Nanobody design against a gammaproteobacterial VOC family protein

The surface covered by the binder consisted mostly of β-strands and loops, with a little helix, on a VOC family protein from Gammaproteobacteria. The binder was a 122-residue nanobody, numbered sequentially along its chain rather than by an antibody scheme. Every structure and outcome here was computed, with designs judged by their predicted interfaces and never by an assay.

Target sequence: MKAGIHYAFHHFGIPLQDGTPEGSFSEKAGMYTADNPGKFRVQWHRFTHDSPLHPLLKTVPHVAFKVNSLSAAIEGEEIILGPYEPIDGYRVAVINDAGVPIELIENDIVR

Starting nanobody: QVQLQESGGGLVQAGGSLRLSCAASGTIFTLDEMGWYRQAPGKEREFVATIDNDRFTDYADSVKGRFTISRDNAKNTVYLQMNSLKPEDTAVYYCAVINLWSSLGASLTIYWGQGTQVTVSS

Predicted starting complex, target first:
């Protein structure tokens, strides 16, 4: 764990292979996302056959963390998605940590 | 898609309390962050508090210990309990929702309310 970087658990993302796509659709990612309406922090993802996402994201559950600095958190890591900034002040990347996709989120919109 | 309506603002003496409410209509996900921001005359809009559910809350240092954010997911409503109010808390308070339904795909949208005035007299 890098010094000075804070990691706070955010959610799990679970890829599903079967069933009807539900929730919101990201055309860029070829991905549907459904939220868990219950108490557990889980998102469910289904993918179009032509989704450009890295295979790990489509087959392995990912764990997401909020971080105090995305640039520091991704330094030296194997990046499999991003970094990108969908809106000013919100930055996202996904790294491969020994076969586990780790989503890293820096949200400066709040600050 | 998401519309926000604040209420509960008003005029209050220093040391007093107010409770702001913000009712959201439309699709709100449990992982969506809801929050409060404020803007005093002649100043930039500043962060006050956020909540993604009852577990993940954050506060500006200037309000920590005096303000409490809470959320009623059944009503899609976020609250801000403001205690020990100071003249420096005078501002228009805005409710916000950050829609996080597709974080991997980065389909994010921020929805803002119209604001509610809070005035704290000395």
């Amino acid at each position: 764990m890098k010094a000075g970087i804070h990691y706070a658990f955010h959610h799990f993302g679970i890829p599903l292979q079967d069933g009807t796509p539900e929730g919101s659709f990201s055309e860029k990612a070829g991905m549907y996302t459904a939220d868990n309406p219950g108490k557990f922090r889980v998102q469910w993802h289904r993918f179009t056959h032509d989704s450009p996402l890295h295979p790990l994201l489509k087959t392995v559950p990912h764990v997401a963390f909020k971080v105090n600095s995305l640039s520091a958190a991704i330094e030296g890591e194997e990046i499999i998605l991003g970094p990108y900034e969908p809106i000013d002040g919100y930055r996202v990347a996904v790294i491969n940590d020994a076969g586990v996709p780790i989503e890293l989120i820096e949200n400066d919109i709040v600050r | 898609q998401v519309q926000l309506q604040e209420s509960g603002g008003g005029l209050v003496q220093a040391g007093g309390s107010l409770r702001l409410s913000c009712a959201a209509s439309g699709t709100i996900f449990t992982l969506d962050e809801m929050g409060w921001y404020r803007q005093a005359p002649g100043k930039e809009r500043e962060f006050v508090a956020t909540i993604d559910n009852d577990r993940f809350t954050d506060y500006a240092d200037s309000v920590k210990g005096r303000f409490t954010i809470s959320r009623d997911n059944a009503k899609n409503t976020v609250y801000l309990q403001m205690n020990s109010l100071k003249p420096e808390d005078t501002a228009v308070y805005y409710c916000a929702v950050i829609n996080l339904w597709s974080s991997l795909g980065a389909s994010l949208t921020i929805y803002w309310g119209q604001g509610t005035q809070v005035t704290v007299s000395s």

Each round edited the current lead, initially the starting nanobody, and was compared with it. Residues belong to the binder unless marked as the target's.

Round 1. Leu104Asp and Leu108Tyr, both in CDR3, gave a predicted loss. Neither this variant nor the starting nanobody could be placed reliably on the target, so no contacts explained the difference.

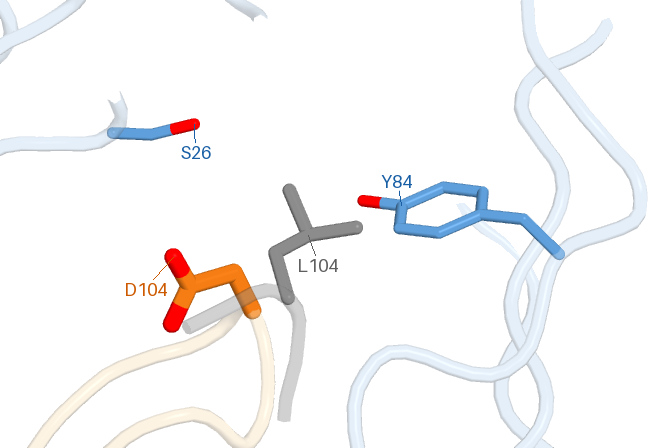
Leu104Asp near target Ser26 and Tyr84, with the old binder laid onto the new pose; close-ups show old side chains in gray, new ones in orange and target residues in blue. Throughout, dashed lines are the polar contacts of just the one model drawn; a bond that most other predictions lack is treated as absent in the text.

Round 2. Phe29Arg in CDR1, with Trp101Ile and Ser107Leu in CDR3, brought a large predicted gain. A well-defined pose appeared: Arg29 formed a salt bridge with target Asp35, the Ile101 backbone hydrogen-bonded to target Gln43, and Leu107 rested against target Ser26. The new charge pair plausibly helped orient the binder, though the credit could not be divided. All three edits were carried forward.

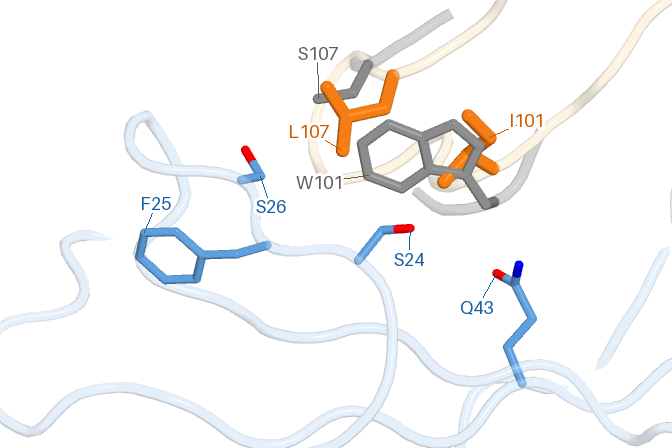
Trp101Ile and Ser107Leu with target Ser24, Phe25, Ser26 and Gln43.

Round 3. With Ser103Thr, Leu107Ile and Ile110Phe in CDR3, the modelled interaction became much weaker. Thr103 kept serine's hydrogen bond to target Glu103 and touched target Ile105, but lost the backbone bond to target Tyr84. Residue 107 shifted from target Ser26 to Ser24, and Phe110 retained target Ile109 but not Ile87. Added branching and bulk may have unseated the loop.

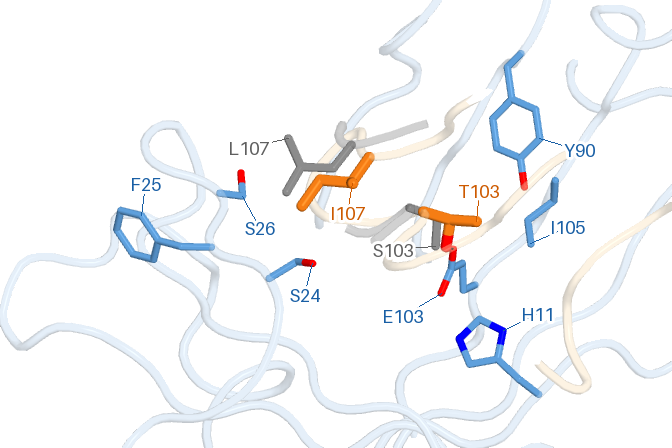
Ser103Thr and Leu107Ile with target His11, Ser24, Phe25, Ser26, Tyr90, Glu103 and Ile105.

Round 4. Phe56Trp in CDR2 and Leu104Ile in CDR3 scored above the current lead, and both were kept. Like leucine, Ile104 lay against target Met31 and His45, but it exchanged target His62 for Leu81 and Glu103, perhaps fitting this partly hydrophobic site better. Neither aromatic at 56 made a consistent contact in this comparison, and neither edit was tested alone.

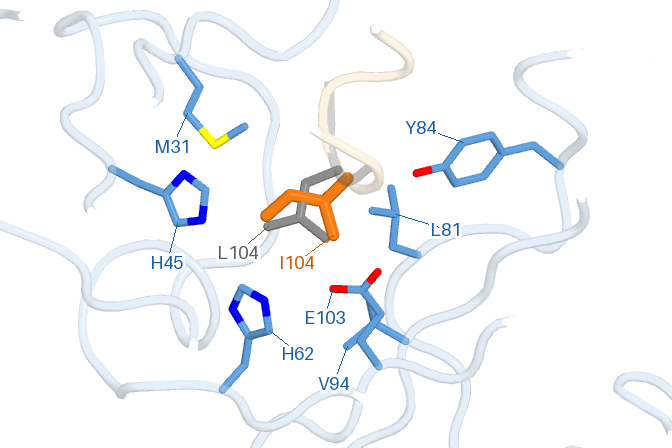
Leu104Ile with target Met31, His45, His62, Leu81, Tyr84, Val94 and Glu103.

Round 5. Leu31Ala in CDR1 and Asp54Gly in CDR2 produced a large predicted loss. Leu31 had nestled against target His11, Arg41 and Gln43, while Asp54 had paired with that same arginine. Neither shorter replacement held a contact, and neighboring Thr30 lost its hydrogen bonds to target Gly38 and Arg41. The grip around the arginine appeared to loosen as a whole.

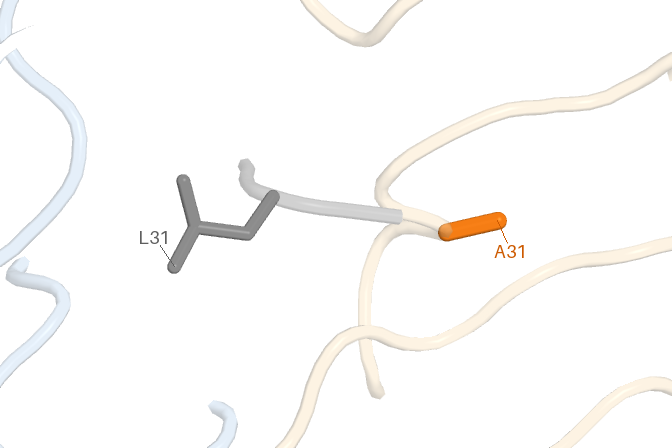
Leu31Ala, with the old binder laid onto the new pose and no target residue close enough to be drawn.

Round 6. Asp58Trp in CDR2 and Ser103Tyr in CDR3 weakened the modelled interaction. Trp58 gave up a salt bridge with target Arg111 to lie on target Lys66 and Val67. Tyr103 traded hydrogen bonds to target Tyr84 and Glu103 for packing against target Tyr90, Val92 and Ile105. The extra aromatic surface apparently did not repay the lost polar pairings.

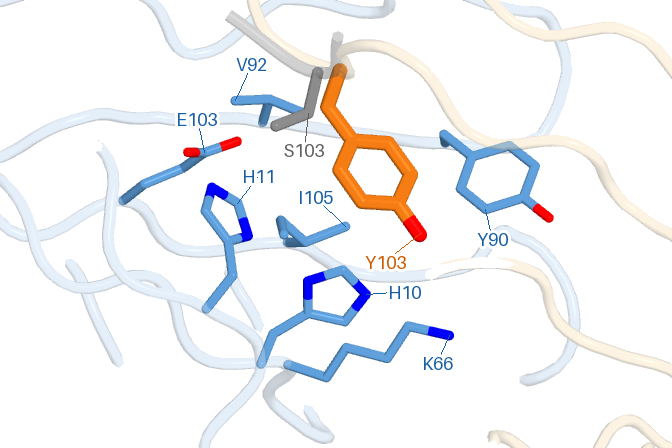
Ser103Tyr with target His10, His11, Lys66, Tyr90, Val92, Glu103 and Ile105.

Round 7. Arg29Lys in CDR1 and Asp52Gly in CDR2 scored below the current lead. Lysine preserved the salt bridge with target Asp35, whereas glycine surrendered the one with target Arg41, making the missing acid the likelier cause. Farther away, Phe47 and Asp58 lost their hold on target Val110 and Arg111 at the chain's end.

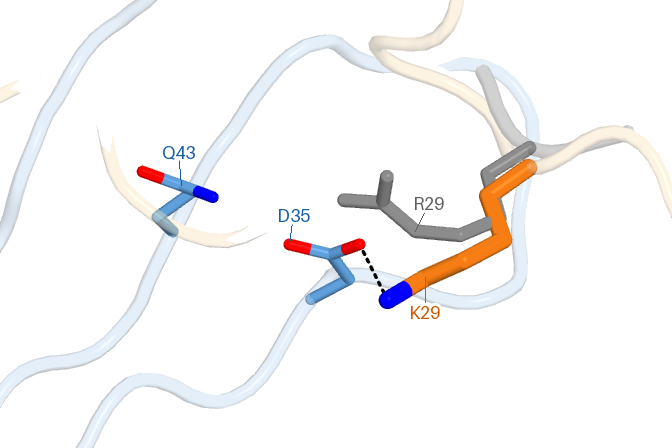
Arg29Lys with target Asp35 and Gln43.

Round 8. Leu108Tyr alone, in CDR3, made the modelled interaction much weaker. Leucine had sat against target Ile87 and Tyr90; tyrosine touched target Pro86 and Ile87 but left Tyr90. The site was hydrophobic, yet the long, flat ring seemed a poor match for its shape.

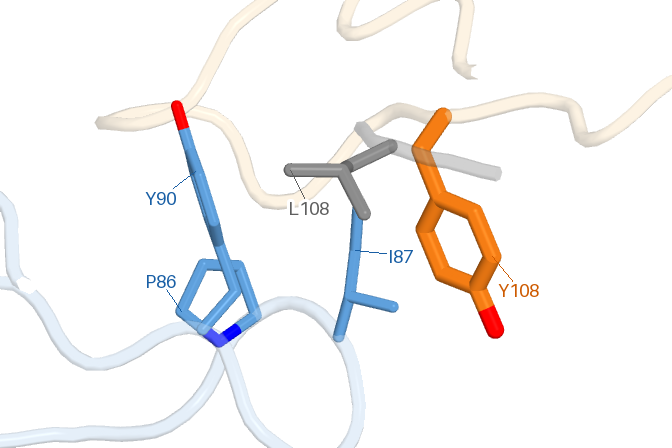
Leu108Tyr with target Pro86, Ile87 and Tyr90.

Round 9. Glu33Tyr in CDR1 led to a large predicted loss. Tyrosine still hydrogen-bonded to target Asn107 and added packing against target Tyr90, but could not replace glutamate's salt bridge with target Lys66. Asp52 picked up that lysine, while Thr30 came away from target Gly38 and Arg41. Both the lost charge and a displaced CDR1 probably contributed.

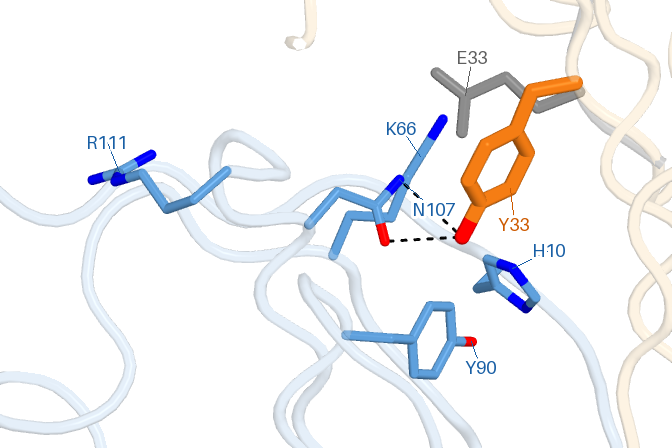
Glu33Tyr with target His10, Lys66, Tyr90, Asn107 and Arg111.

Round 10. Leu31Phe, Asp54Pro and Leu108His, one in each CDR, scored far below the current lead. Phe31 exchanged target His11 for Asp35, Pro54 lost the salt bridge to target Arg41, and His108 kept target Ile87 but not Tyr90. Framework contacts with target Val110 also disappeared. With several sites disturbed, no single edit could be blamed.

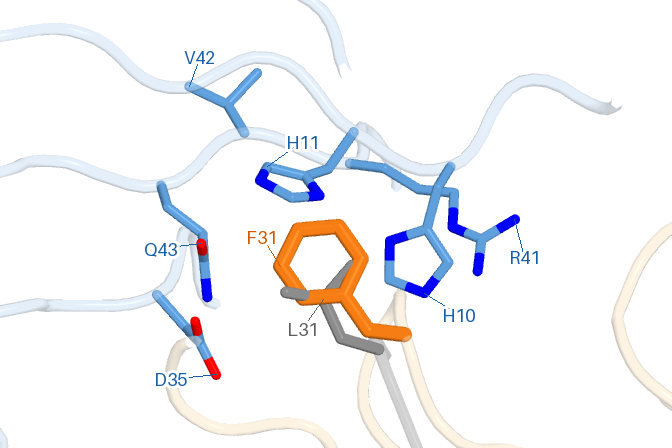
Leu31Phe with target His10, His11, Asp35, Arg41, Val42 and Gln43.

Round 11. Leu108Ile in CDR3 strengthened the modelled interaction and was carried forward. Isoleucine retained target Ile87 and Tyr90 and added Pro86, while nearby Ala106 settled against target Tyr84. Since the two side chains are isomers, the gain probably came from shape, with earlier branching suiting this hydrophobic patch.

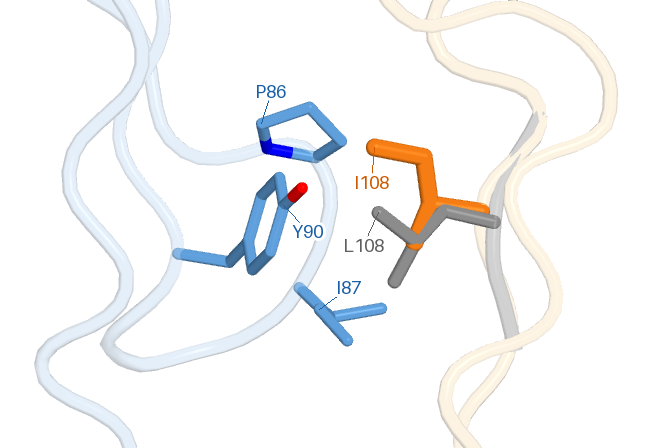
Leu108Ile with target Pro86, Ile87 and Tyr90.

Round 12. Asp58Asn in CDR2 caused a large predicted loss. The salt bridge to target Arg111 vanished, and asparagine found no lasting partner. Because this lone edit removed the charge while barely changing size, it strongly suggested that the position needed an acid.

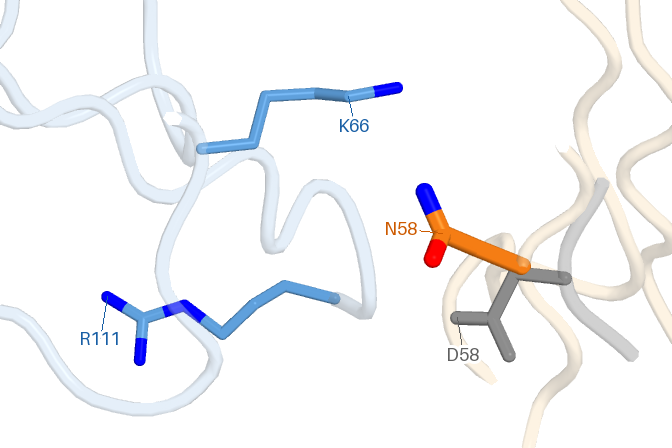
Asp58Asn with target Lys66 and Arg111.

Round 13. After Glu33Asp in CDR1 and Ala106Gly and Thr109Asp in CDR3, the modelled interaction was much weaker. The shorter acid still paired with target Lys66 but missed target Asn107, and Gly106 only grazed target Tyr84, where alanine had packed. Position 109 had no stable contact either way. Lost reach at 33 or greater loop flexibility could each have mattered.

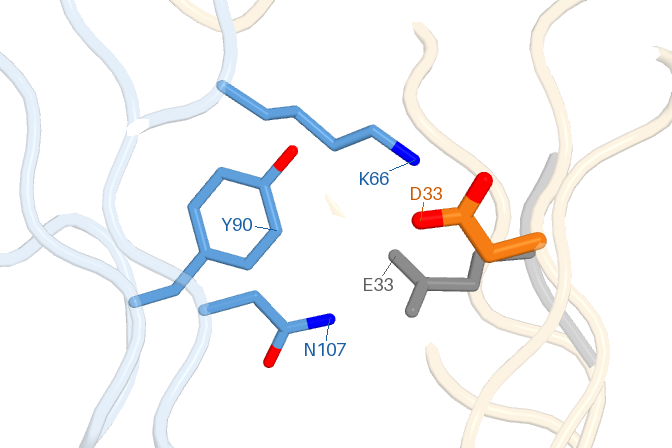
Glu33Asp with target Lys66, Tyr90 and Asn107.

Round 14. Leu100Arg, Ile108Leu and Thr109Ser in CDR3 amounted to a predicted loss. Arg100 kept leucine's contact with target Tyr90 and added packing on target His10, a hydrogen bond to target Gln43 and a salt bridge with target Glu103. Leu108 touched the same residues as isoleucine, and 109 stayed unengaged. Undoing round 11 or burying arginine's charge may have outweighed the new bonds, and Ser102 also lost its hydrogen bond to target Thr33.

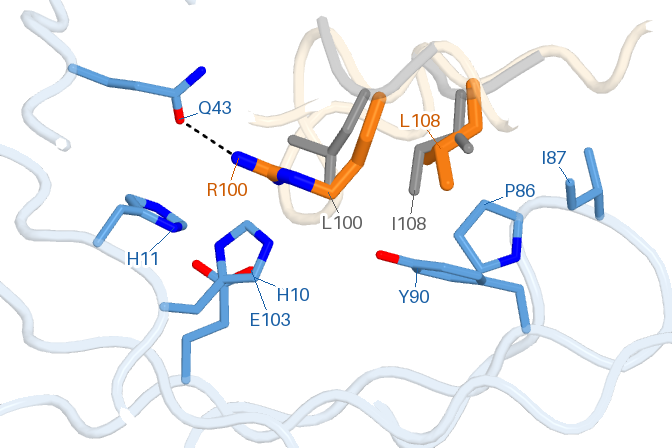
Leu100Arg and Ile108Leu with target His10, His11, Gln43, Pro86, Ile87, Tyr90 and Glu103.

Round 15. Ile110Val in CDR3 scored below the current lead. Isoleucine had pressed against target Ile87 and Ile109, whereas valine, one carbon smaller, scarcely reached them. The patch was probably left underfilled.

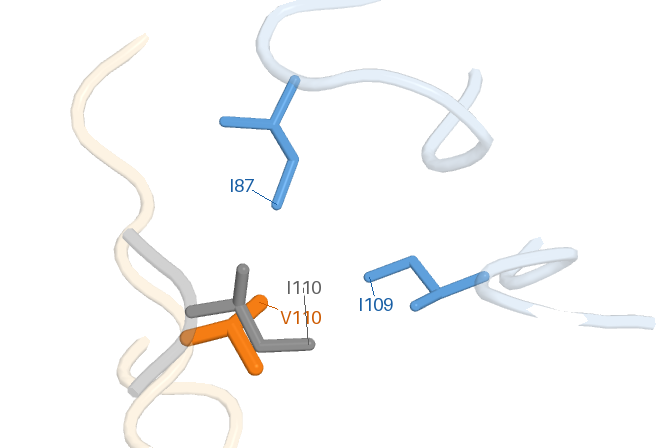
Ile110Val with target Ile87 and Ile109.

Round 16. Leu31Gly in CDR1 and Asp54Gly in CDR2 weakened the modelled interaction greatly. Leucine's packing and aspartate's salt bridge gave way to faint contacts around target Arg41, and the Thr30 backbone lost its bond to that residue. As in round 5, stripping both side chains seemed to release this region.

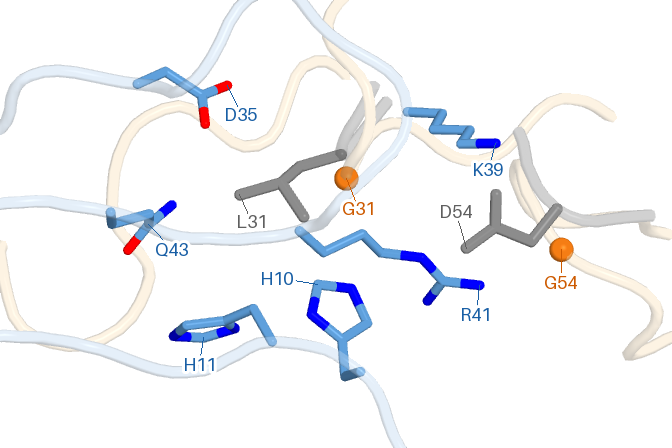
Leu31Gly and Asp54Gly with target His10, His11, Asp35, Lys39, Arg41 and Gln43.

Round 17. Asp54Trp and Trp56Gln in CDR2, with Ile104Ser in CDR3, scored far below the current lead. Trp54 lay against target Arg41 and hydrogen-bonded to the target Lys39 backbone, but had no salt bridge. Gln56 made only marginal contacts, where tryptophan had come to rest on target Ala8 and Lys66. Ser104 gained a backbone bond to target Tyr84 but abandoned isoleucine's packing. The new hydrogen bonds apparently could not offset these losses.

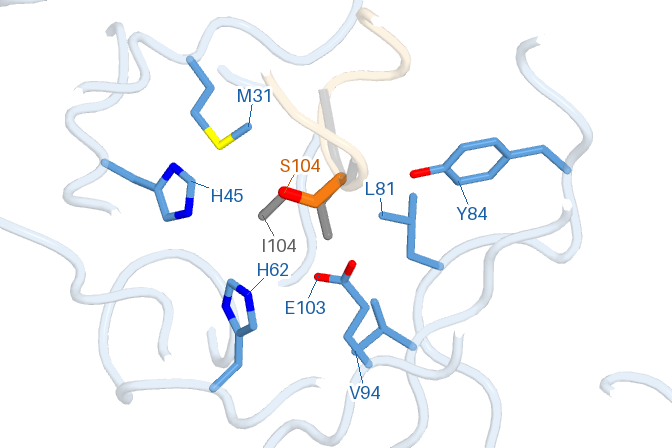
Ile104Ser with target Met31, His45, His62, Leu81, Tyr84, Val94 and Glu103.

The best design overall came from round 11 and carried Phe29Arg, Phe56Trp, Trp101Ile, Leu104Ile, Ser107Leu and Leu108Ile. It scored far above the start, with a confidently predicted interface.

Final nanobody: QVQLQESGGGLVQAGGSLRLSCAASGTIRTLDEMGWYRQAPGKEREFVATIDNDRWTDYADSVKGRFTISRDNAKNTVYLQMNSLKPEDTAVYYCAVINLISSIGALITIYWGQGTQVTVSS

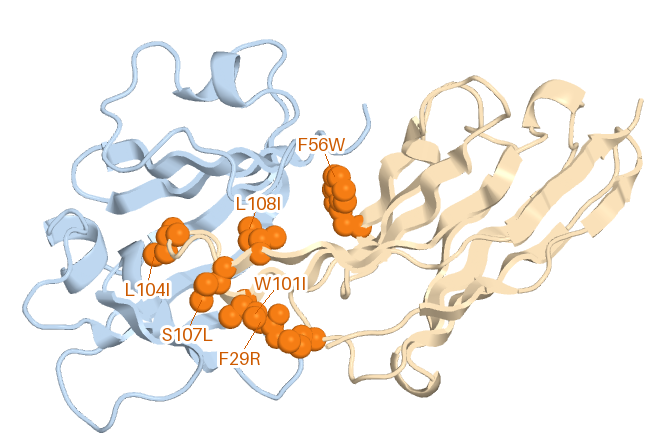
The whole final complex, with the target in pale blue, the binder in pale orange and side chains that differ from the start as orange spheres.

Against this target, the predictions favored complementary charges on CDR1 and CDR2. Single edits supported Glu33 opposite target Lys66 and Asn107, and Asp58 opposite target Arg111. Combined edits pointed to a positive residue at 29 for target Asp35, and to Asp52, Asp54 and Leu31 around target Arg41.

In CDR3, they favored closely fitting aliphatic side chains. The clearest cases were Ile108 against target Pro86, Ile87 and Tyr90, and Ile110 against target Ile87 and Ile109. Less directly, they supported Ile104 by target Met31, His45 and Leu81, and a small polar Ser103 bonding to target Tyr84 and Glu103. Framework residues Tyr37, Arg45, Phe47 and Trp112 held the target's last three residues, but were never varied.

The changes to avoid, on these predictions, were removing the interface acids, trimming the hydrophobic anchors, and placing aromatic rings at 33, 103, 108 or 110, although those at 103 and 110 were tried only alongside other edits.